# Side-chain replacements in a minibinder against a Veillonellaceae thioesterase domain-containing protein

The starting design was a 90-residue minibinder that laid two helices against its target, a thioesterase domain-containing protein from Veillonellaceae. All structures and rankings here were computed, and none was checked by experiment.

Target sequence: MTASEQRVYDDLANSPFDQLMGFDISEISQDGLTLVFHNVGTAWDNPNGTLYGGVFYGMAASVTEKMCLLHGLKPRLLDLAVNHIRPGKADTDIVVKTFFIHEGRTTAVAVCEFFDNEKRRLAYAKATFTVKADGGER

Starting design: GRSARRQRRRDRRYQRYIRTLVKRAERYAELAEASKGSSRQALLKLLRFAIKRLQRLVDDARLSPAVRAAAQQMKQYVEALERAIEALES

Backbone model:
């Protein structure tokens, strides 16, 4: 296991939010991460019985931060936007994919794509982080 | 009937969830076996979280007896994986 991968596993293991969500790592590479959220039961439901839209924001924030950690960055979330496309149904896993569209000296921009287990797109998110230009030896 | 069909669908959903939890726990155990120190400890924490998630299913009286029994069986299996990794510390 590489040092880059270890930073992601360490964050997953030590993040109370991630353990509340119950994320699992499905795929990990320097080009991107895939995590899975297991949407079981009704704890995450809105009144209409689909996944509460706010959950996508929490997932996006956590998962895109892990993309930064994978690359050895020291991120602070500056901005996050989510486009809701289809409702997340109960009884389906939510596949969460993240990758960078920009990695610079002082900023990084990651996108986060959300799919159900039938590969239909549920949401799209973009997160902008400030990163320290010399914020740490990697 | 309709009620029986809904129960079978719910049971299949939870059985799939249990299988996914176990597959991830097996991967964490594999990585932990090949790791040492703080890396191993982080992976053991992830194994313990899988155990806790399985325990919540065991304790959920709203789930069918079949799902709860499957969760209990798989919890015991993941606990055995955890103990095997912990034995590597000695």

On the binder's first helix, R13, Y14, Y17 and T20 covered the target's D91, V40 and H38, while R24, Y28 and L31 met the strand around D24 and the helix bearing Y9. The binder's second helix followed the target from M1 to Q19, with R53 reaching G22 and D24. Each candidate was built on and compared with the best design so far, called the reference.

## Y28F

Y28F ranked worse than the starting design. On the binder's first helix, Y28 had packed against target Y9 and hydrogen-bonded to target D24. Phenylalanine kept the packing but lacked the hydroxyl, suggesting that the bond to the carboxylate mattered.

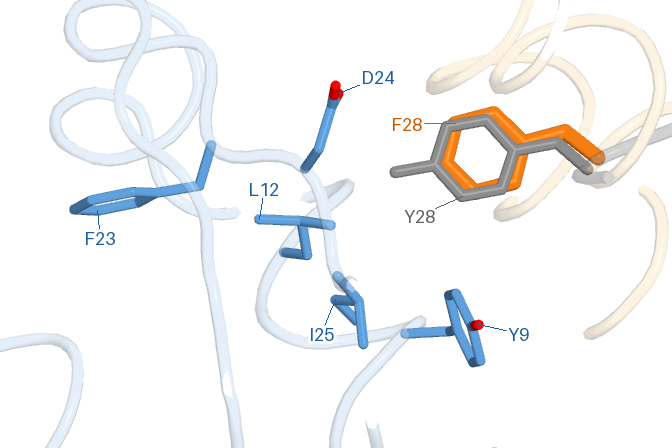
Y28F near target Y9 and D24, with the old side chain gray, the new one orange and target residues blue. Throughout, dashed lines are the polar contacts of just the one model drawn; the discussion ignores those that don't recur across predictions.

## R24M and S39P

This pair was expected to reduce affinity sharply. Binder R24 had rested on target D24 and S26, and binder S39, early in the second helix, had hydrogen-bonded to target Q6. The replacements removed a positive charge and a hydroxyl, but the candidate could not be placed reliably enough to read its contacts.

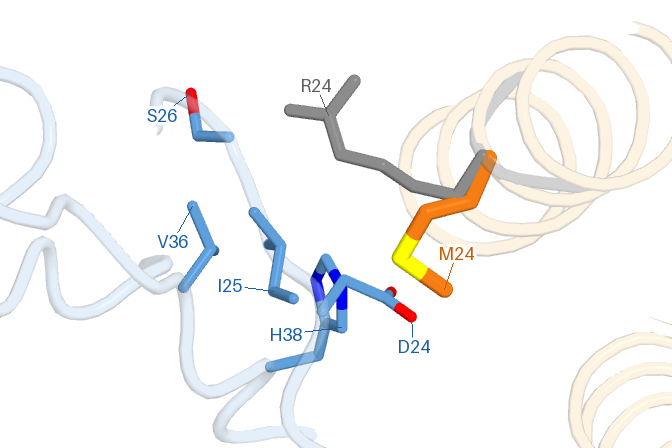
R24M laid onto the earlier design's pose, near target D24, S26 and H38.

## R24T and S35I

R24T with S35I was far inferior by the score, and its position on the target was also uncertain. Binder S35, in a loop, had only grazed target M1. The shared loss of binder R24 suggested that a long, positive side chain suited the surface around target D24, although neither candidate isolated it.

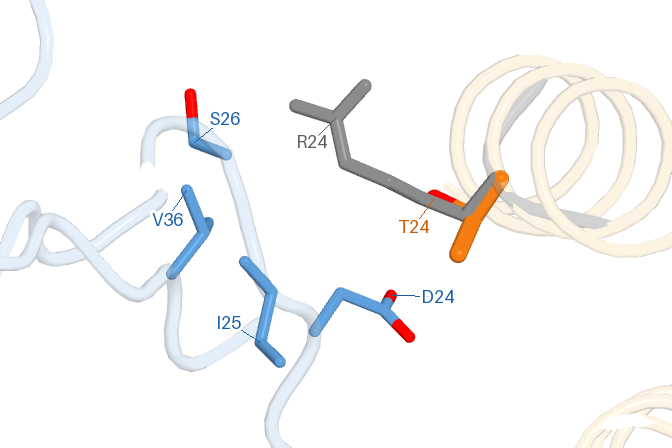
R24T laid onto the earlier design's pose, near target D24 and S26.

## R27K

R27K ranked about level with the reference and was not kept. Neither arginine nor lysine at this first-helix position touched the target consistently. Binder R53 lost its salt bridge to target D24 without an evident cost.

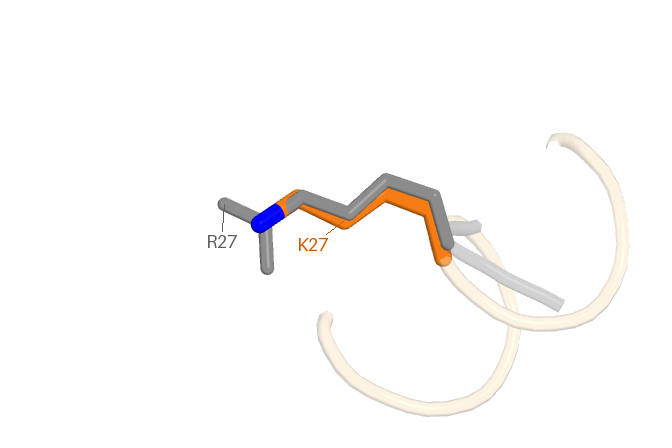
R27K, with no target residue close enough to be drawn.

## S39P

Alone, S39P was expected to leave affinity essentially unchanged, and it was set aside. Proline gave up the hydrogen bond to target Q6 but still lay against it, and proline is often tolerated near the start of a helix. This pointed to R24M as the likelier liability in the earlier pair.

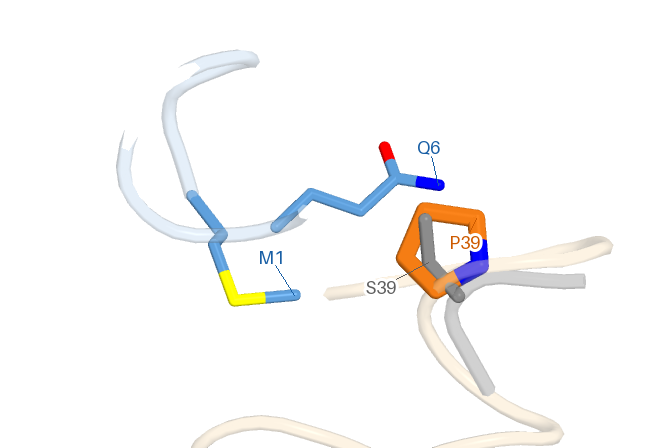
S39P beside target M1 and Q6.

## K45N and F49S

Together these second-helix replacements ranked worse. Binder K45 had packed on target A13 and hydrogen-bonded to N14, which the shorter asparagine scarcely reached. At binder position 49, serine traded the ring's packing on target A13 and Q19 for a hydrogen bond to Q19. Either change could have been responsible.

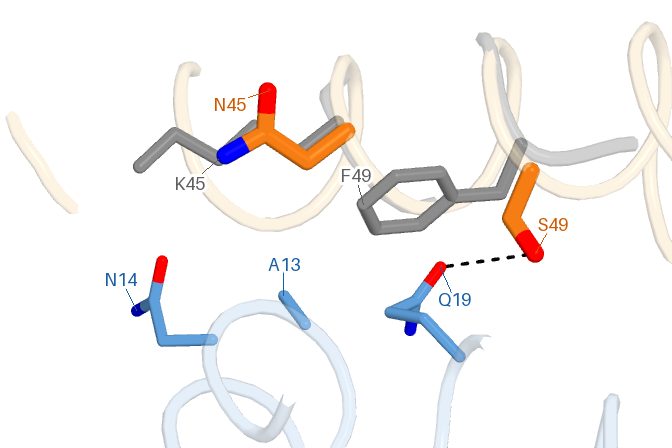
K45N and F49S near target A13, N14 and Q19.

## K45L

K45L was inferior by the score. Leucine preserved the packing on target A13 but could not hydrogen-bond to N14. Both replacements of binder K45 had lost that bond, suggesting that the position needed reach as well as a polar tip.

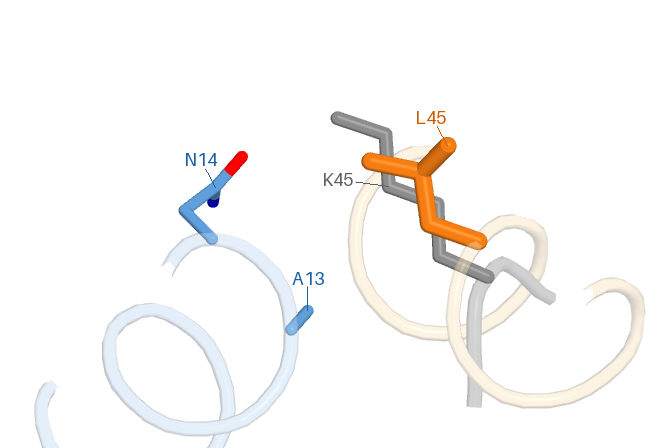
K45L beside target A13 and N14.

## Y28H

The Y28H candidate was expected to reduce affinity. The smaller ring only brushed target Y9 and made no hydrogen bond to target D24, although binder R24 gained a salt bridge there. Tyrosine apparently suited the site by serving both target residues at once.

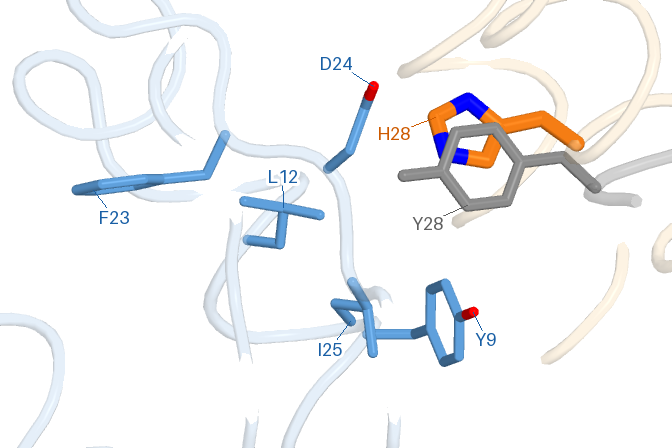
Y28H near target Y9 and D24.

## L46I and F49L

L46I with F49L ranked below the reference. On the binder's second helix, isoleucine retained the packing of L46 on target L12 and A13, while L49 touched Q19 but no longer A13. Reduced coverage of A13 or isoleucine's poorer fit to a helix might have contributed, but the two were not separated.

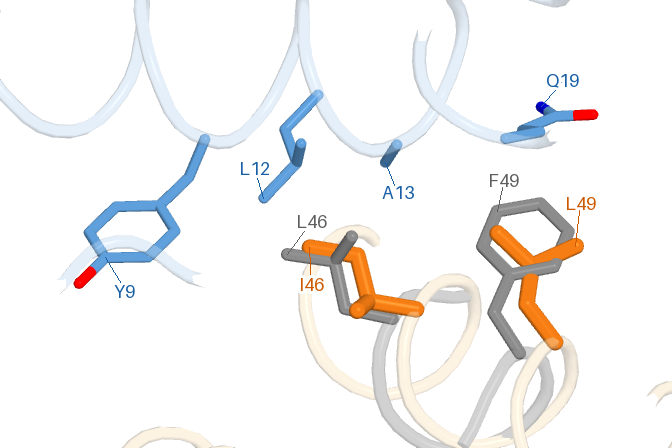
L46I and F49L near target L12, A13 and Q19.

## T20S

T20S was expected to enhance affinity and became the reference. Threonine on the binder's first helix had packed against target H38, whereas serine made only glancing contact with H38 and D93. Binder Y28 gained packing on target D24. Removing the methyl group may have let the helix settle, though the contacts did not clearly explain the gain.

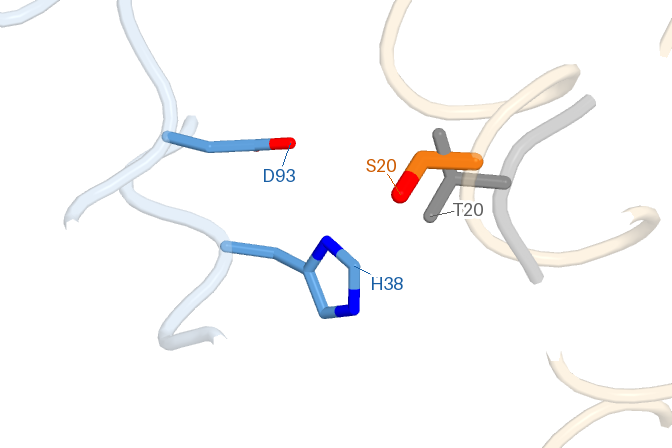
T20S near target H38 and D93.

## S39P and A42N

This candidate was superior by the score, and both replacements were carried forward. Binder P39 again rested on target Q6. Where binder A42 had simply packed on target D10, asparagine hydrogen-bonded to D10 and N14 and packed on A13. Binder R24 also exchanged its bond to target S26 for bonds to H38 and the backbone of G22 and F23.

An amide, able to donate and accept hydrogen bonds, suited this polar patch. The earlier neutrality of S39P made A42N the likelier contributor, although it was never tested alone.

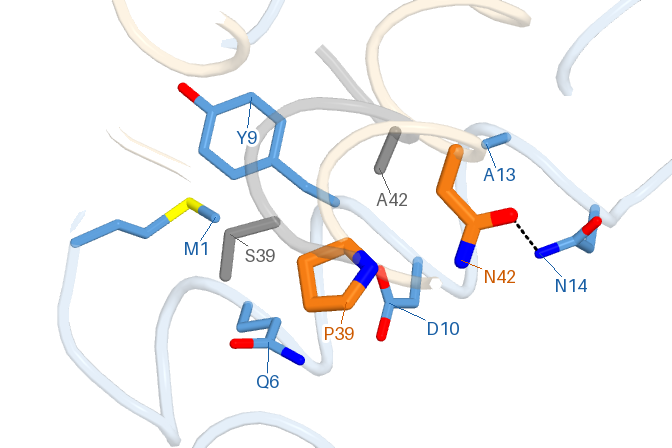
A42N and S39P near target Q6, D10, A13 and N14.

## Y17F

Y17F ranked far worse. Phenylalanine on the binder's first helix still packed against target H38 and V40, so the local contacts did not explain the drop. Binder R24 lost its bonds to target G22, F23 and H38, hinting that the missing hydroxyl affected how the helix sat.

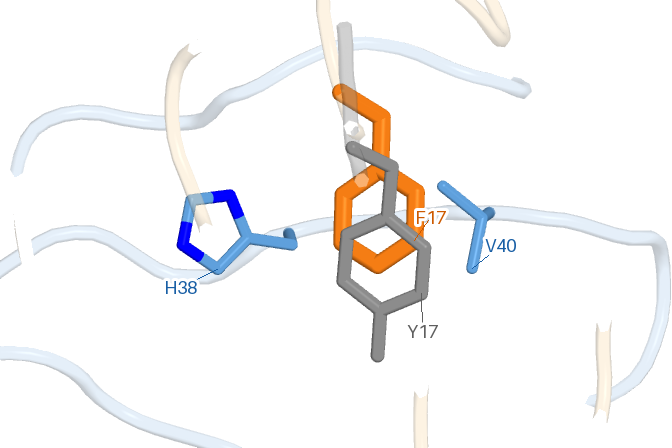
Y17F against target H38 and V40.

## L31R

A large reduction in affinity was expected from L31R. Arginine touched target M1 and Y9, as the binder's leucine had, but gained no salt bridge or hydrogen bond. An unpartnered charge against these largely nonpolar side chains was a plausible cause.

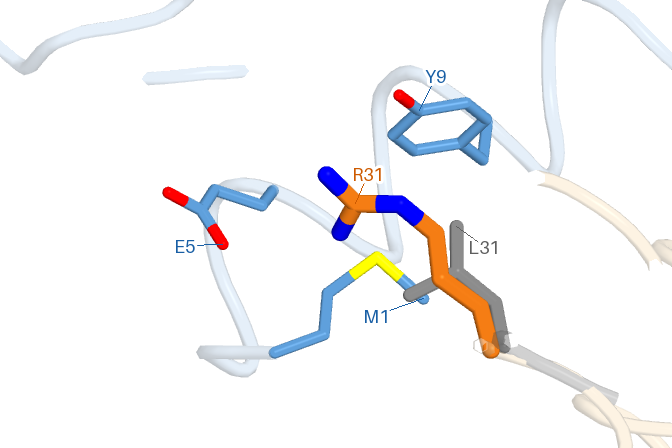
L31R near target M1, E5 and Y9.

## R13H and N42K

The pair proved far inferior by the score. In the reference, binder R13 had formed a salt bridge with target D93 and hydrogen-bonded to the backbone of N39 and D91. Histidine held the D91–T92 loop but lost the links to N39 and D93. Binder K42 gained a salt bridge to target D10 while giving up asparagine's hydrogen bonds to D10 and N14. The cost could not be assigned to either replacement.

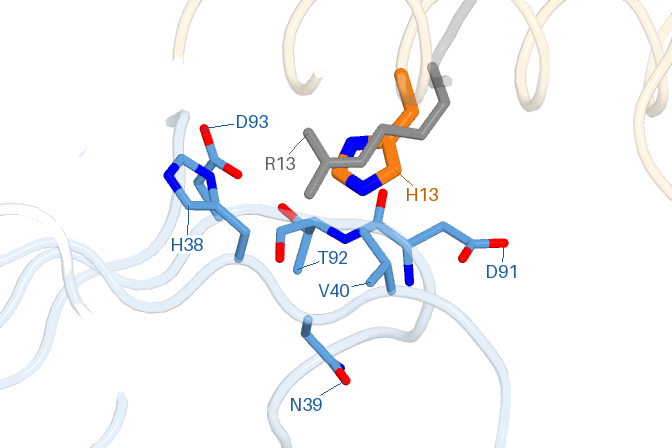
R13H near target N39, D91, T92 and D93.

## R27K and L43F

R27K combined with L43F ranked better and became the reference. Binder R27 had only skimmed target Y9, but lysine now formed a salt bridge with target D24 and a hydrogen bond to the I25 backbone. On the binder's second helix, the larger F43 extended leucine's packing on target Y9 to Q6, while binder L31 slipped off Y9. R27K had been neutral earlier, but it had lacked these contacts then, so either replacement could have helped.

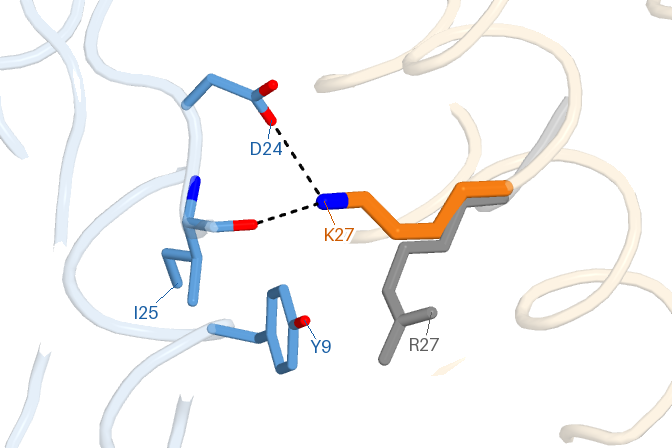
R27K near target Y9, D24 and I25.

## L31F and F49N

These replacements were expected to enhance affinity, and both were kept. Binder F31 spanned target M1 and Y9, where leucine had been left touching only M1, consistent with a preference for nonpolar bulk. Binder N49 largely withdrew from target Q19, so a ring at position 49 was evidently dispensable in this setting. Binder S20 also gained a hydrogen bond to target H38, and binder R24 a salt bridge to D24. Neither replacement was tested alone.

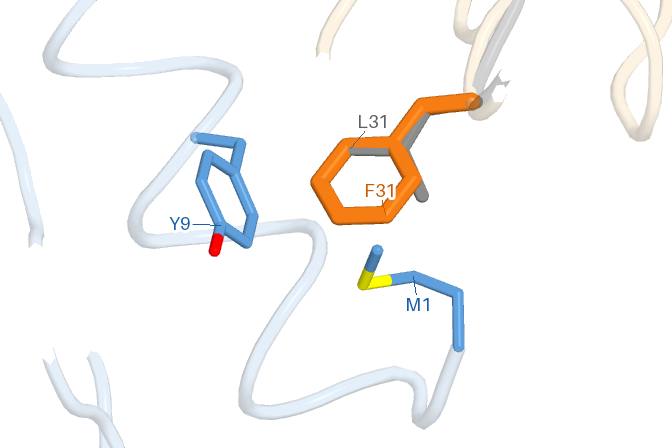
L31F against target M1 and Y9.

## The final design

The best design carried T20S, R27K, L31F, S39P, A42N, L43F and F49N. It ranked far better than the start, and its interface was predicted with confidence.

Final sequence: GRSARRQRRRDRRYQRYIRSLVKRAEKYAEFAEASKGSPRQNFLKLLRNAIKRLQRLVDDARLSPAVRAAAQQMKQYVEALERAIEALES

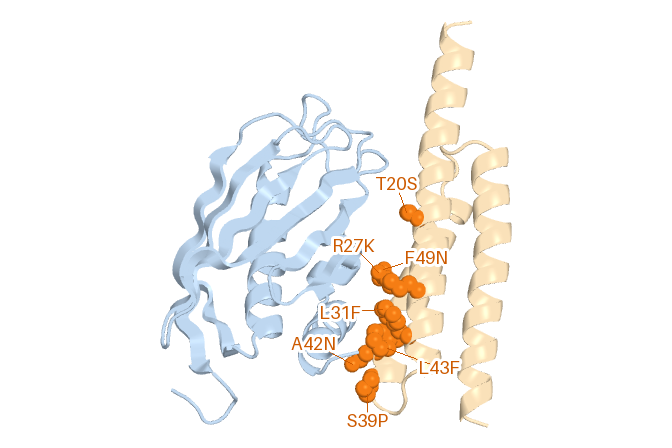
The whole final complex, with the target pale blue, the binder pale orange and side chains that differ from the start as orange spheres.

## What the predictions favored

Around target D24, the predictions favored positive side chains at binder positions 24 and 27 and a tyrosine at 28 that also reached target Y9. Target M1, Q6 and Y9 accommodated the binder's aromatic F31 and F43, and target L12 and A13 its L46. The polar D10 and N14 suited an amide at binder position 42, with K45 also bonding to N14.

At the other end, the favored arrangement placed binder Y17 over target H38 and V40, a small serine at 20 beside H38, and R13 on the D91 loop. Binder Y14 and R53 bonded to the target backbone but were never varied. Positions 39 and 49 appeared less demanding.

The changes to avoid, by these predictions, were replacing binder Y17, Y28 or K45 with the residues tried and putting arginine at 31. Losing R24 was probably costly too, while the evidence against R13H and N42K came only from their combination.